Biochemist: The target is a DUF3775 domain-containing protein from Pseudomonadota: MLDISNAKIAQVIMLSREGKMAEGQLHGFIANLNEDEQASLVAVMWIGREDFDPEDLAEAKRTALAEASAPTEEYLSNQPLLADYLESGLDALGVDVTEAEADVMRR

The starting nanobody, numbered sequentially along its chain, is: QLQLVESGGGLVQAGGSLRLSCTASGSTIEMGWFRQGPGKEREFVAVISIRLGNTYYVDSVKGRFTISRDNAKNTLYLQMNSLKSEDTAVYYCAAASRGPSFYYDYWGKGTRVTVSS

Predicted starting complex, target first:
């Protein structure tokens, strides 16, 4: 299971899509996640990128924890397709991306 | 292991066009272009997801450069239009293969693009 809420993943997606204007906010938001939340976020992105199949979520999370060579916020904020991969990964995991993103988009 | 071979660089006048190619010897999940100008650090230019087809460009090339891929030939392209002297650089093809990698693992040797005024 994911150790991060749908709302937090949706927030990352929306910040990533805002580009350079939100880069500091994206970086800070990810940096303030705990280690298990960060590993879930990386794992969802890797599933969306097809580094892992969705049934291998536990292995993806373990690998993200074990093989981190840089802070997660640095790794993820430098991924130009982060939002696209997160959405694709959530879809592959059967998580409803539309509702989470709509909630975040409200002003 | 995975080899990337760039081609298509050359000398072109400002306002002109050039098309770069990069052929990969094996399967990739994401491919991109980077460039390094004289006395500068290597910078990101454009990327394409092989599965999703989504693309992303650095702001300085949006509307001028187009990244694309021919899946049958396993070849990545960068169409560069309206070239400026600032686009002068060695252009590198980069790729990720399936597997949990935190960085692009594979890089070509680069192809030189010179834009003259």
């Amino acid at each position: 299971m994911l150790d991060i809420s749908n709302a937090k993943i949706a927030q990352v997606i929306m910040l990533s899509r805002e580009g350079k204007m939100a880069e500091g906010q994206l970086h800070g938001f990810i940096a303030n996640l705990n280690e298990d939340e960060q590993a879930s976020l990386v794992a969802v992105m890797w599933i969306g990128r097809e580094d892992f199949d969705p049934e291998d979520l536990a292995e993806a999370k373990r690998t993200a924890l074990a093989e981190a060579s840089a802070p997660t916020e640095e790794y993820l904020s430098n991924q130009p397709l982060l939002a696209d991969y997160l959405e694709s990964g959530l879809d592959a995991l059967g998580v409803d991306v539309t509702e989470a993103e709509a909630d975040v988009m409200r002003r | 292991q995975l080899q990337l071979v760039e081609s298509g660089g050359g000398l072109v006048q400002a306002g002109g066009s050039l098309r770069l190619s990069c052929t990969a010897s094996g399967s990739t999940i994401e491919m991109g272009w980077f460039r390094q100008g004289p006395g500068k650090e290597r910078e990101f230019v454009a990327v394409i997801s092989i599965r999703l087809g989504n693309t992303y460009y650095v702001d300085s090339v949006k509307g001028r450069f187009t990244i694309s891929r021919d899946n049958a030939k396993n070849t990545l392209y960068l169409q560069m239009n309206s070239l400026k002297s600032e686009d002068t650089a060695v252009y590198y093809c980069a790729a990720a293969s399936r597997g949990p990698s935190f960085y692009y693992d594979y890089w070509g040797k680069g192809t030189r693009v010179t834009v003259s005024s």

Structural biologist: All structures and changes in binding here come from prediction, not measurement.

Biochemist: What does P100G do to the nanobody?

Structural biologist: By the model, it makes binding far more likely, and this variant becomes the reference for comparison. Proline rests against target W46, F52 and T63, whereas glycine hydrogen-bonds through its backbone to target D51. Binder E30 also gains a salt bridge with target R49. A more flexible loop may settle more easily here.

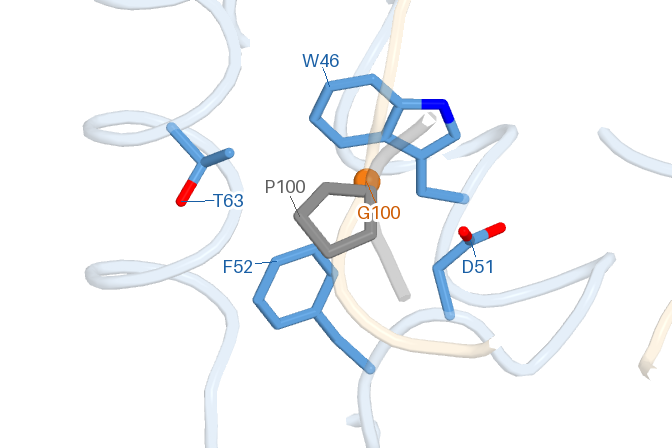
P100G, with the old side chain gray, the new residue orange and target W46, D51, F52 and T63 blue. Here and below, any dashes link polar atoms that lie close in one sampled model; only those that persist from model to model count as bonds in the text.

Biochemist: With G100 in place, what about R98I?

Structural biologist: Predicted binding becomes far less likely. Arginine forms a salt bridge with target D53, touches D51 and hydrogen-bonds to the E50 backbone. The variant cannot be placed reliably, but isoleucine presumably suits this acidic loop poorly.

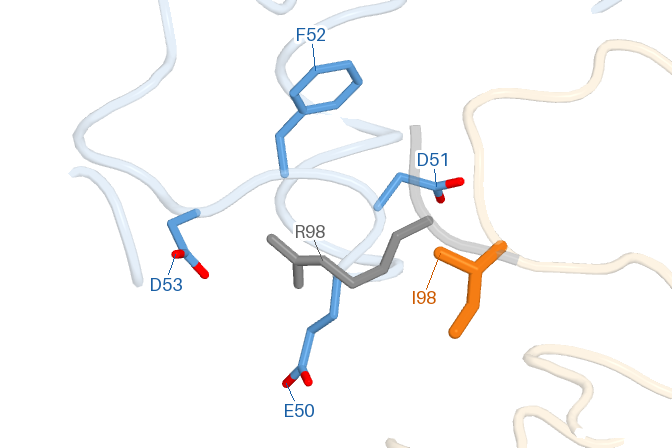
R98I beside target E50, D51, F52 and D53.

Biochemist: And G100S?

Structural biologist: The model finds it far less likely to bind. Serine only grazes target R49, and both the backbone bond to target D51 and the salt bridge from binder E30 disappear. The loop may need a shape that glycine adopts more readily than serine or proline.

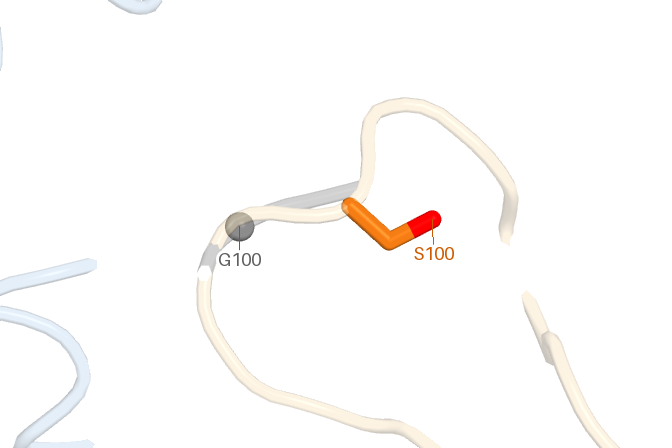
G100S, with the old binder laid onto the new pose.

Biochemist: How does S49I fare?

Structural biologist: Its predicted chance of binding falls sharply. The small serine sits against target Y85. A branched isoleucine may crowd that ring, though there is no trustworthy pose to confirm it.

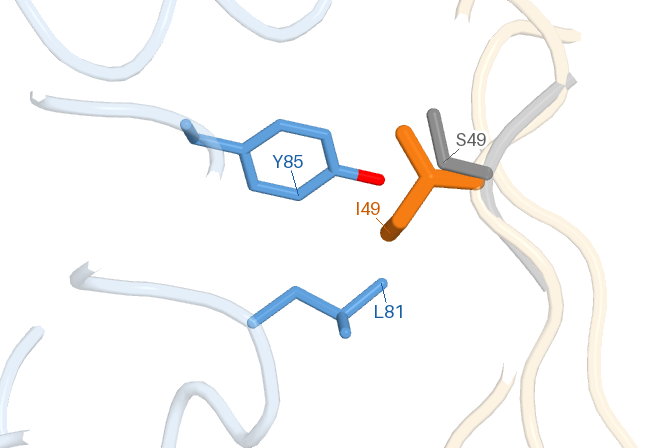
S49I laid onto the earlier design's pose, near target L81 and Y85.

Biochemist: What happens with G99A?

Structural biologist: Binding is much less likely, by the model. Glycine makes a backbone-to-backbone hydrogen bond with target D51, while alanine merely touches that residue. Despite new contacts nearby, binder E30 loses its salt bridge and binder R98 its bond to target E50. Even a methyl group seems to disturb this loop.

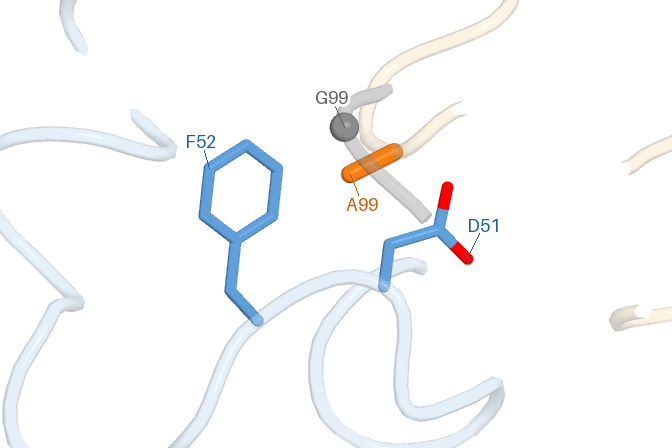
G99A beside target D51 and F52.

Biochemist: What about Y103W?

Structural biologist: That variant is predicted to be less likely to bind. Tyrosine just brushes target S69, whereas tryptophan hydrogen-bonds to it and leans on A70. However, the salt bridge between binder E30 and target R49 goes, which may outweigh those gains.

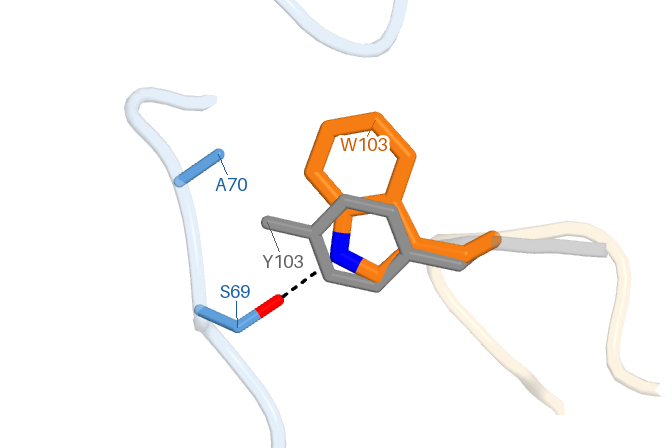
Y103W near target S69 and A70.

Biochemist: And the R51K swap?

Structural biologist: The modelled likelihood of binding is about the same, so the reference keeps arginine. Lysine gives up hydrogen bonds to target S88 and the G48 backbone but preserves the salt bridge with E50. Positive charge appears to be what counts.

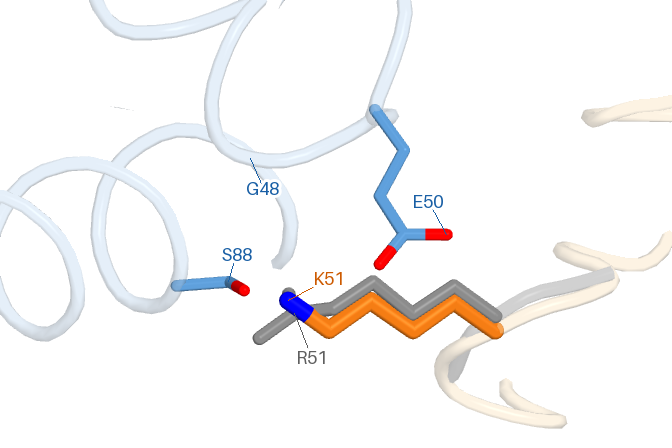
R51K with target G48, E50 and S88.

Biochemist: What does G99I give?

Structural biologist: A variant the model considers far less likely to bind. No dependable pose emerges. Together with alanine, this suggests that a side chain here hinders the backbone's approach to target D51.

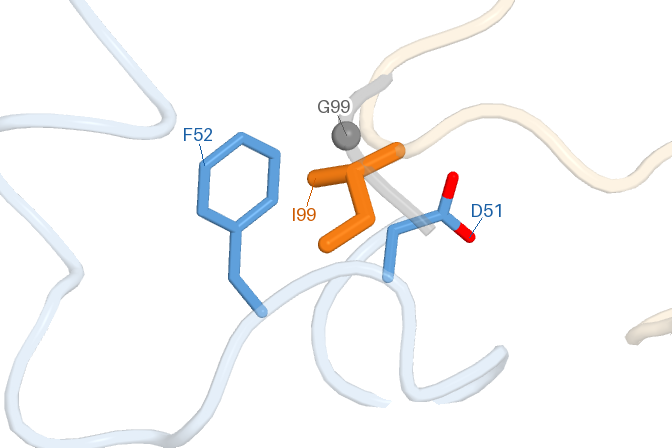
G99I near target D51 and F52.

Biochemist: How about N54S?

Structural biologist: It is more likely to bind, by the model, and becomes the reference, with G100 retained. Like asparagine, serine touches and hydrogen-bonds to target D84, so local contacts don't explain the gain. Farther away, binder F102 picks up target D51, F52 and a backbone bond to R49, while binder E30 loses its salt bridge. That bridge therefore seems dispensable.

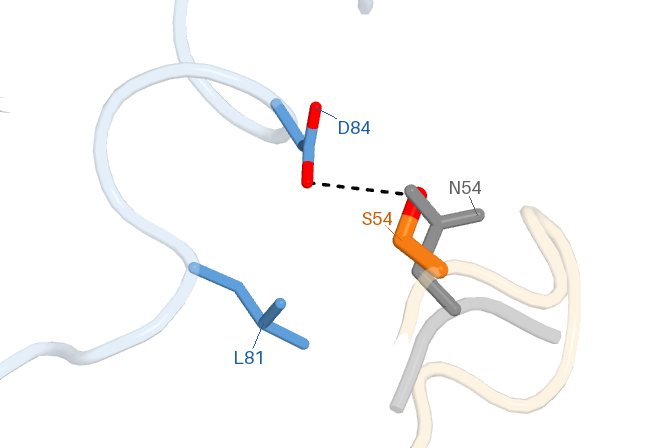
N54S beside target L81 and D84.

Biochemist: On that reference, what does I29T do?

Structural biologist: It leaves the predicted chance of binding essentially unchanged, so isoleucine stays. Threonine keeps the contact with target R49 and adds a hydrogen bond to D51. Binder E30 regains its salt bridge, but binder F102 loses some contacts, so the changes may cancel.

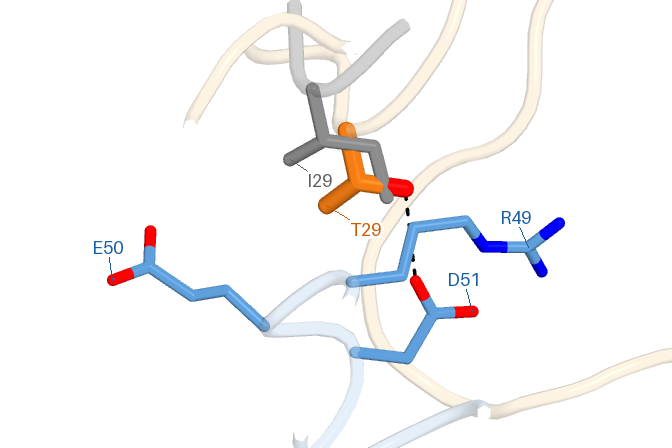
I29T with target R49, E50 and D51.

Biochemist: And Y103F?

Structural biologist: Binding becomes less likely in the model. In this reference, tyrosine lies against target Y75, while phenylalanine meets S69 instead. Neighbouring binder F102 also loses its hold on target R49 and D51. The hydroxyl may help orient the ring, although it shows no hydrogen bond to the target.

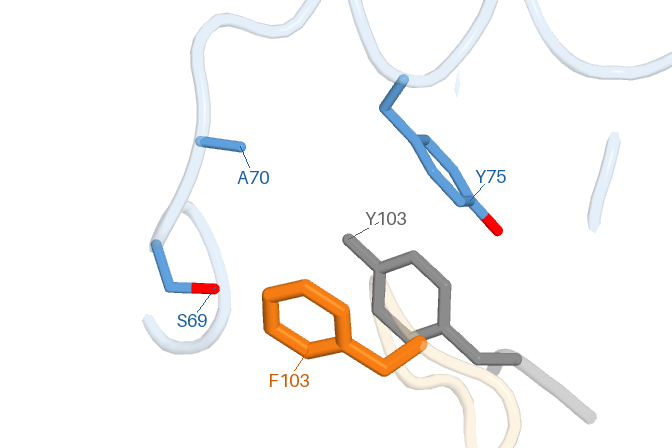
Y103F near target S69, A70 and Y75.

Biochemist: What comes of S101V?

Structural biologist: The model rates it far less likely to bind. Serine has no lasting target contact, whereas valine takes on much of binder F102's role, touching target W46, D51 and F52 and bonding through its backbone to R49 and Y75. F102 shifts toward target E67. Valine may be displacing a better occupant of that patch.

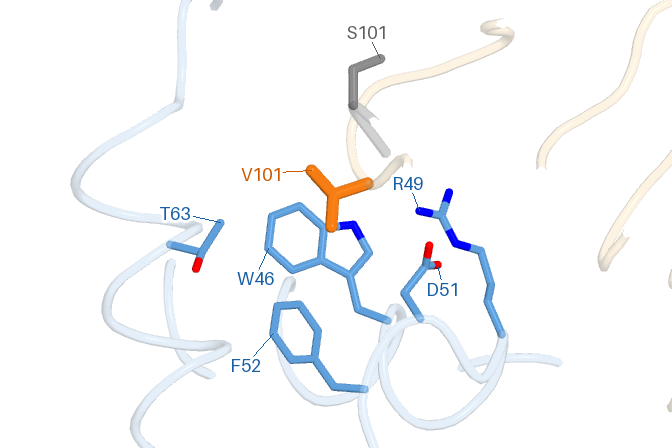
S101V, with the old binder laid onto the new pose, beside target W46, R49, D51, F52 and T63.

Biochemist: How does Y56W compare?

Structural biologist: It lowers the predicted likelihood of binding. Tryptophan keeps tyrosine's contact with target P80 and also reaches L81, but binder F102 loses target R49, D51 and F52. The larger ring may alter how the whole nanobody sits.

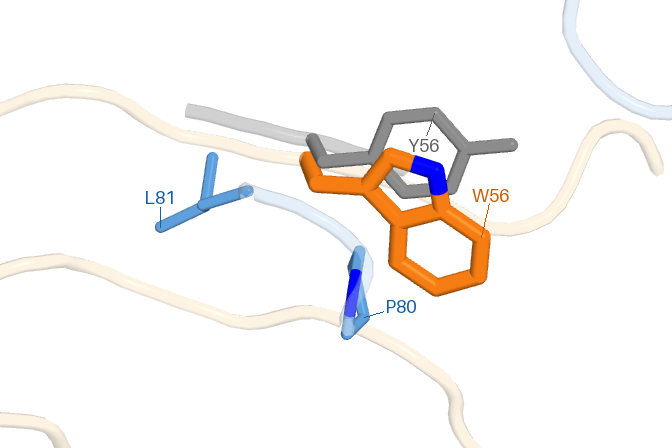
Y56W beside target P80 and L81.

Biochemist: What about R51S?

Structural biologist: By the model, this one is less likely to bind. Serine still touches target E50 but loses the salt bridge and the hydrogen bond to S88. Since lysine is tolerated without that hydrogen bond, the missing charge is the probable cause.

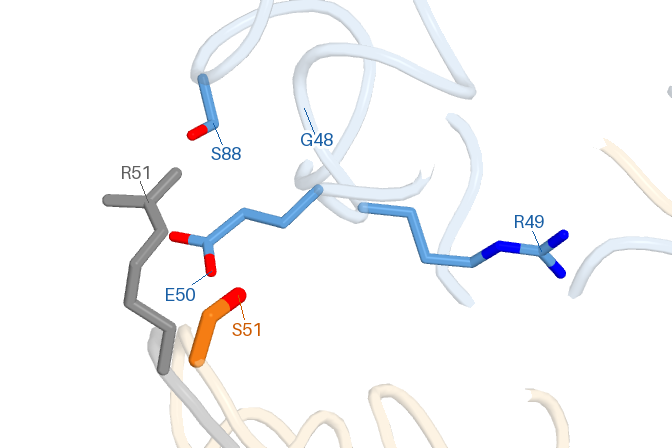
R51S with target G48, R49, E50 and S88.

Biochemist: And F102H?

Structural biologist: The computed chance of binding drops. Histidine retains the contact with target W46 and the backbone bonds to R49 and Y75, but loses D51, F52 and T63. A smaller, more polar ring probably fills this partly aromatic patch less well.

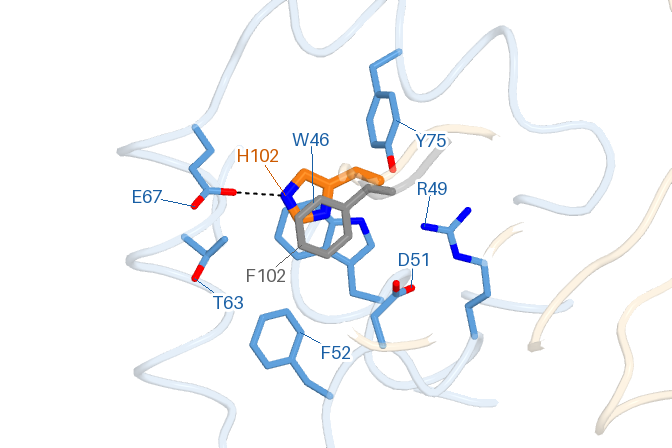
F102H among target residues including W46, F52, T63 and Y75.

Biochemist: What does L52M change?

Structural biologist: It makes binding less likely, according to the model. Leucine nestles against D84, Y85 and S88 on a target helix. Methionine misses S88, and binder S54 loses its hydrogen bond to target D84. Leucine's branched shape may fit this surface better.

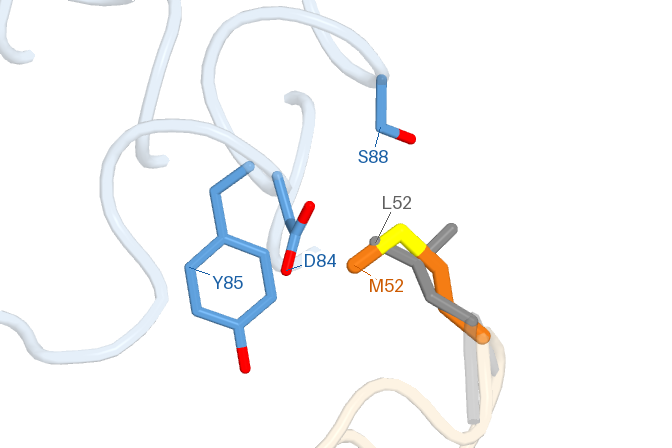
L52M beside target D84, Y85 and S88.

Biochemist: How does F102N do?

Structural biologist: It is far less likely to bind in the prediction. Asparagine holds none of phenylalanine's contacts steadily, and binder Y103 leaves target Y75. As histidine costs less, a ring seems valuable here, preferably a hydrophobic one.

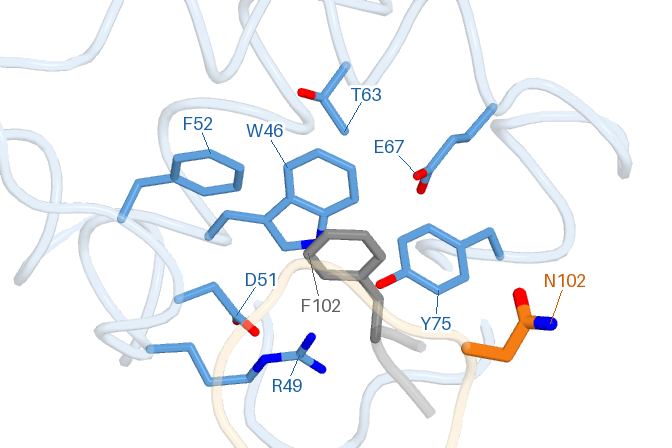
F102N with target residues including W46, R49, F52 and Y75.

Biochemist: And I29N?

Structural biologist: The model puts its chance of binding much lower. Asparagine still touches target R49 and adds hydrogen bonds to that residue's backbone and to D51. Yet the pose shifts: binder R98 loses its salt bridge with target D53, and binder F102 leaves target W46. Since polar threonine is tolerated, the shift is a likelier cause than polarity itself.

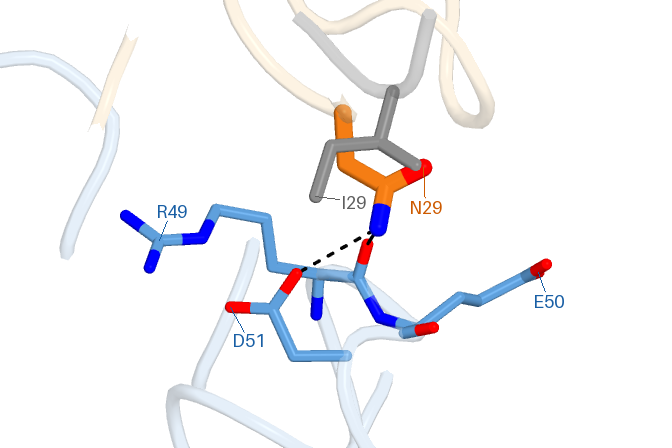
I29N near target R49, E50 and D51.

Biochemist: Which design comes out best overall?

Structural biologist: P100G+N54S, which has a confidently predicted interface and, by the model, is far more likely to bind than the start: QLQLVESGGGLVQAGGSLRLSCTASGSTIEMGWFRQGPGKEREFVAVISIRLGSTYYVDSVKGRFTISRDNAKNTLYLQMNSLKSEDTAVYYCAAASRGGSFYYDYWGKGTRVTVSS

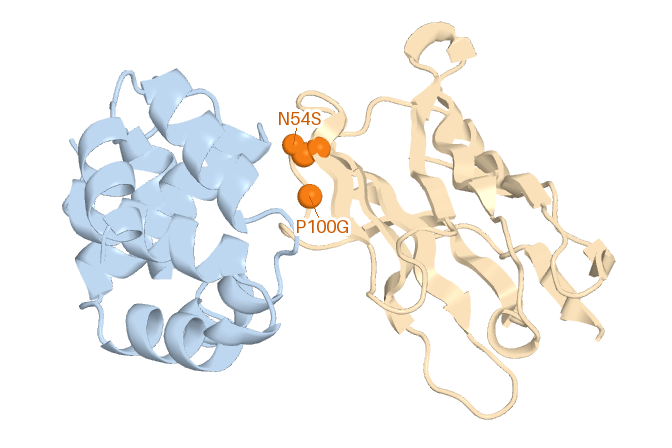
The final complex, with the target pale blue, the binder pale orange and the changes P100G+N54S as orange spheres.

Biochemist: So what does this target want from a binder?

Structural biologist: Along the target's acidic loop, the predictions favor positive side chains: arginine at binder position 98 for target D53, and arginine or lysine at binder position 51 for target E50. They favor glycines at binder positions 99 and 100, with serine at 101, apparently leaving binder F102 free to reach target W46, F52 and T63 while binder Y103 meets target Y75.

Against the target helix bearing D84, Y85 and S88, they favor the binder's small S49 and S54 and its branched L52. Binder E30 also hydrogen-bonds to target Y85, and binder F44, V47 and Y56 cover the target's P80 and L81 patch, though of these four only Y56 is varied.

The predictions argue against side chains at binder positions 99 and 100, extra bulk at 49, 56, 101 or 103, polar replacements for F102, and losing either positive charge. New contacts seem to be of little use when they unseat the existing ones.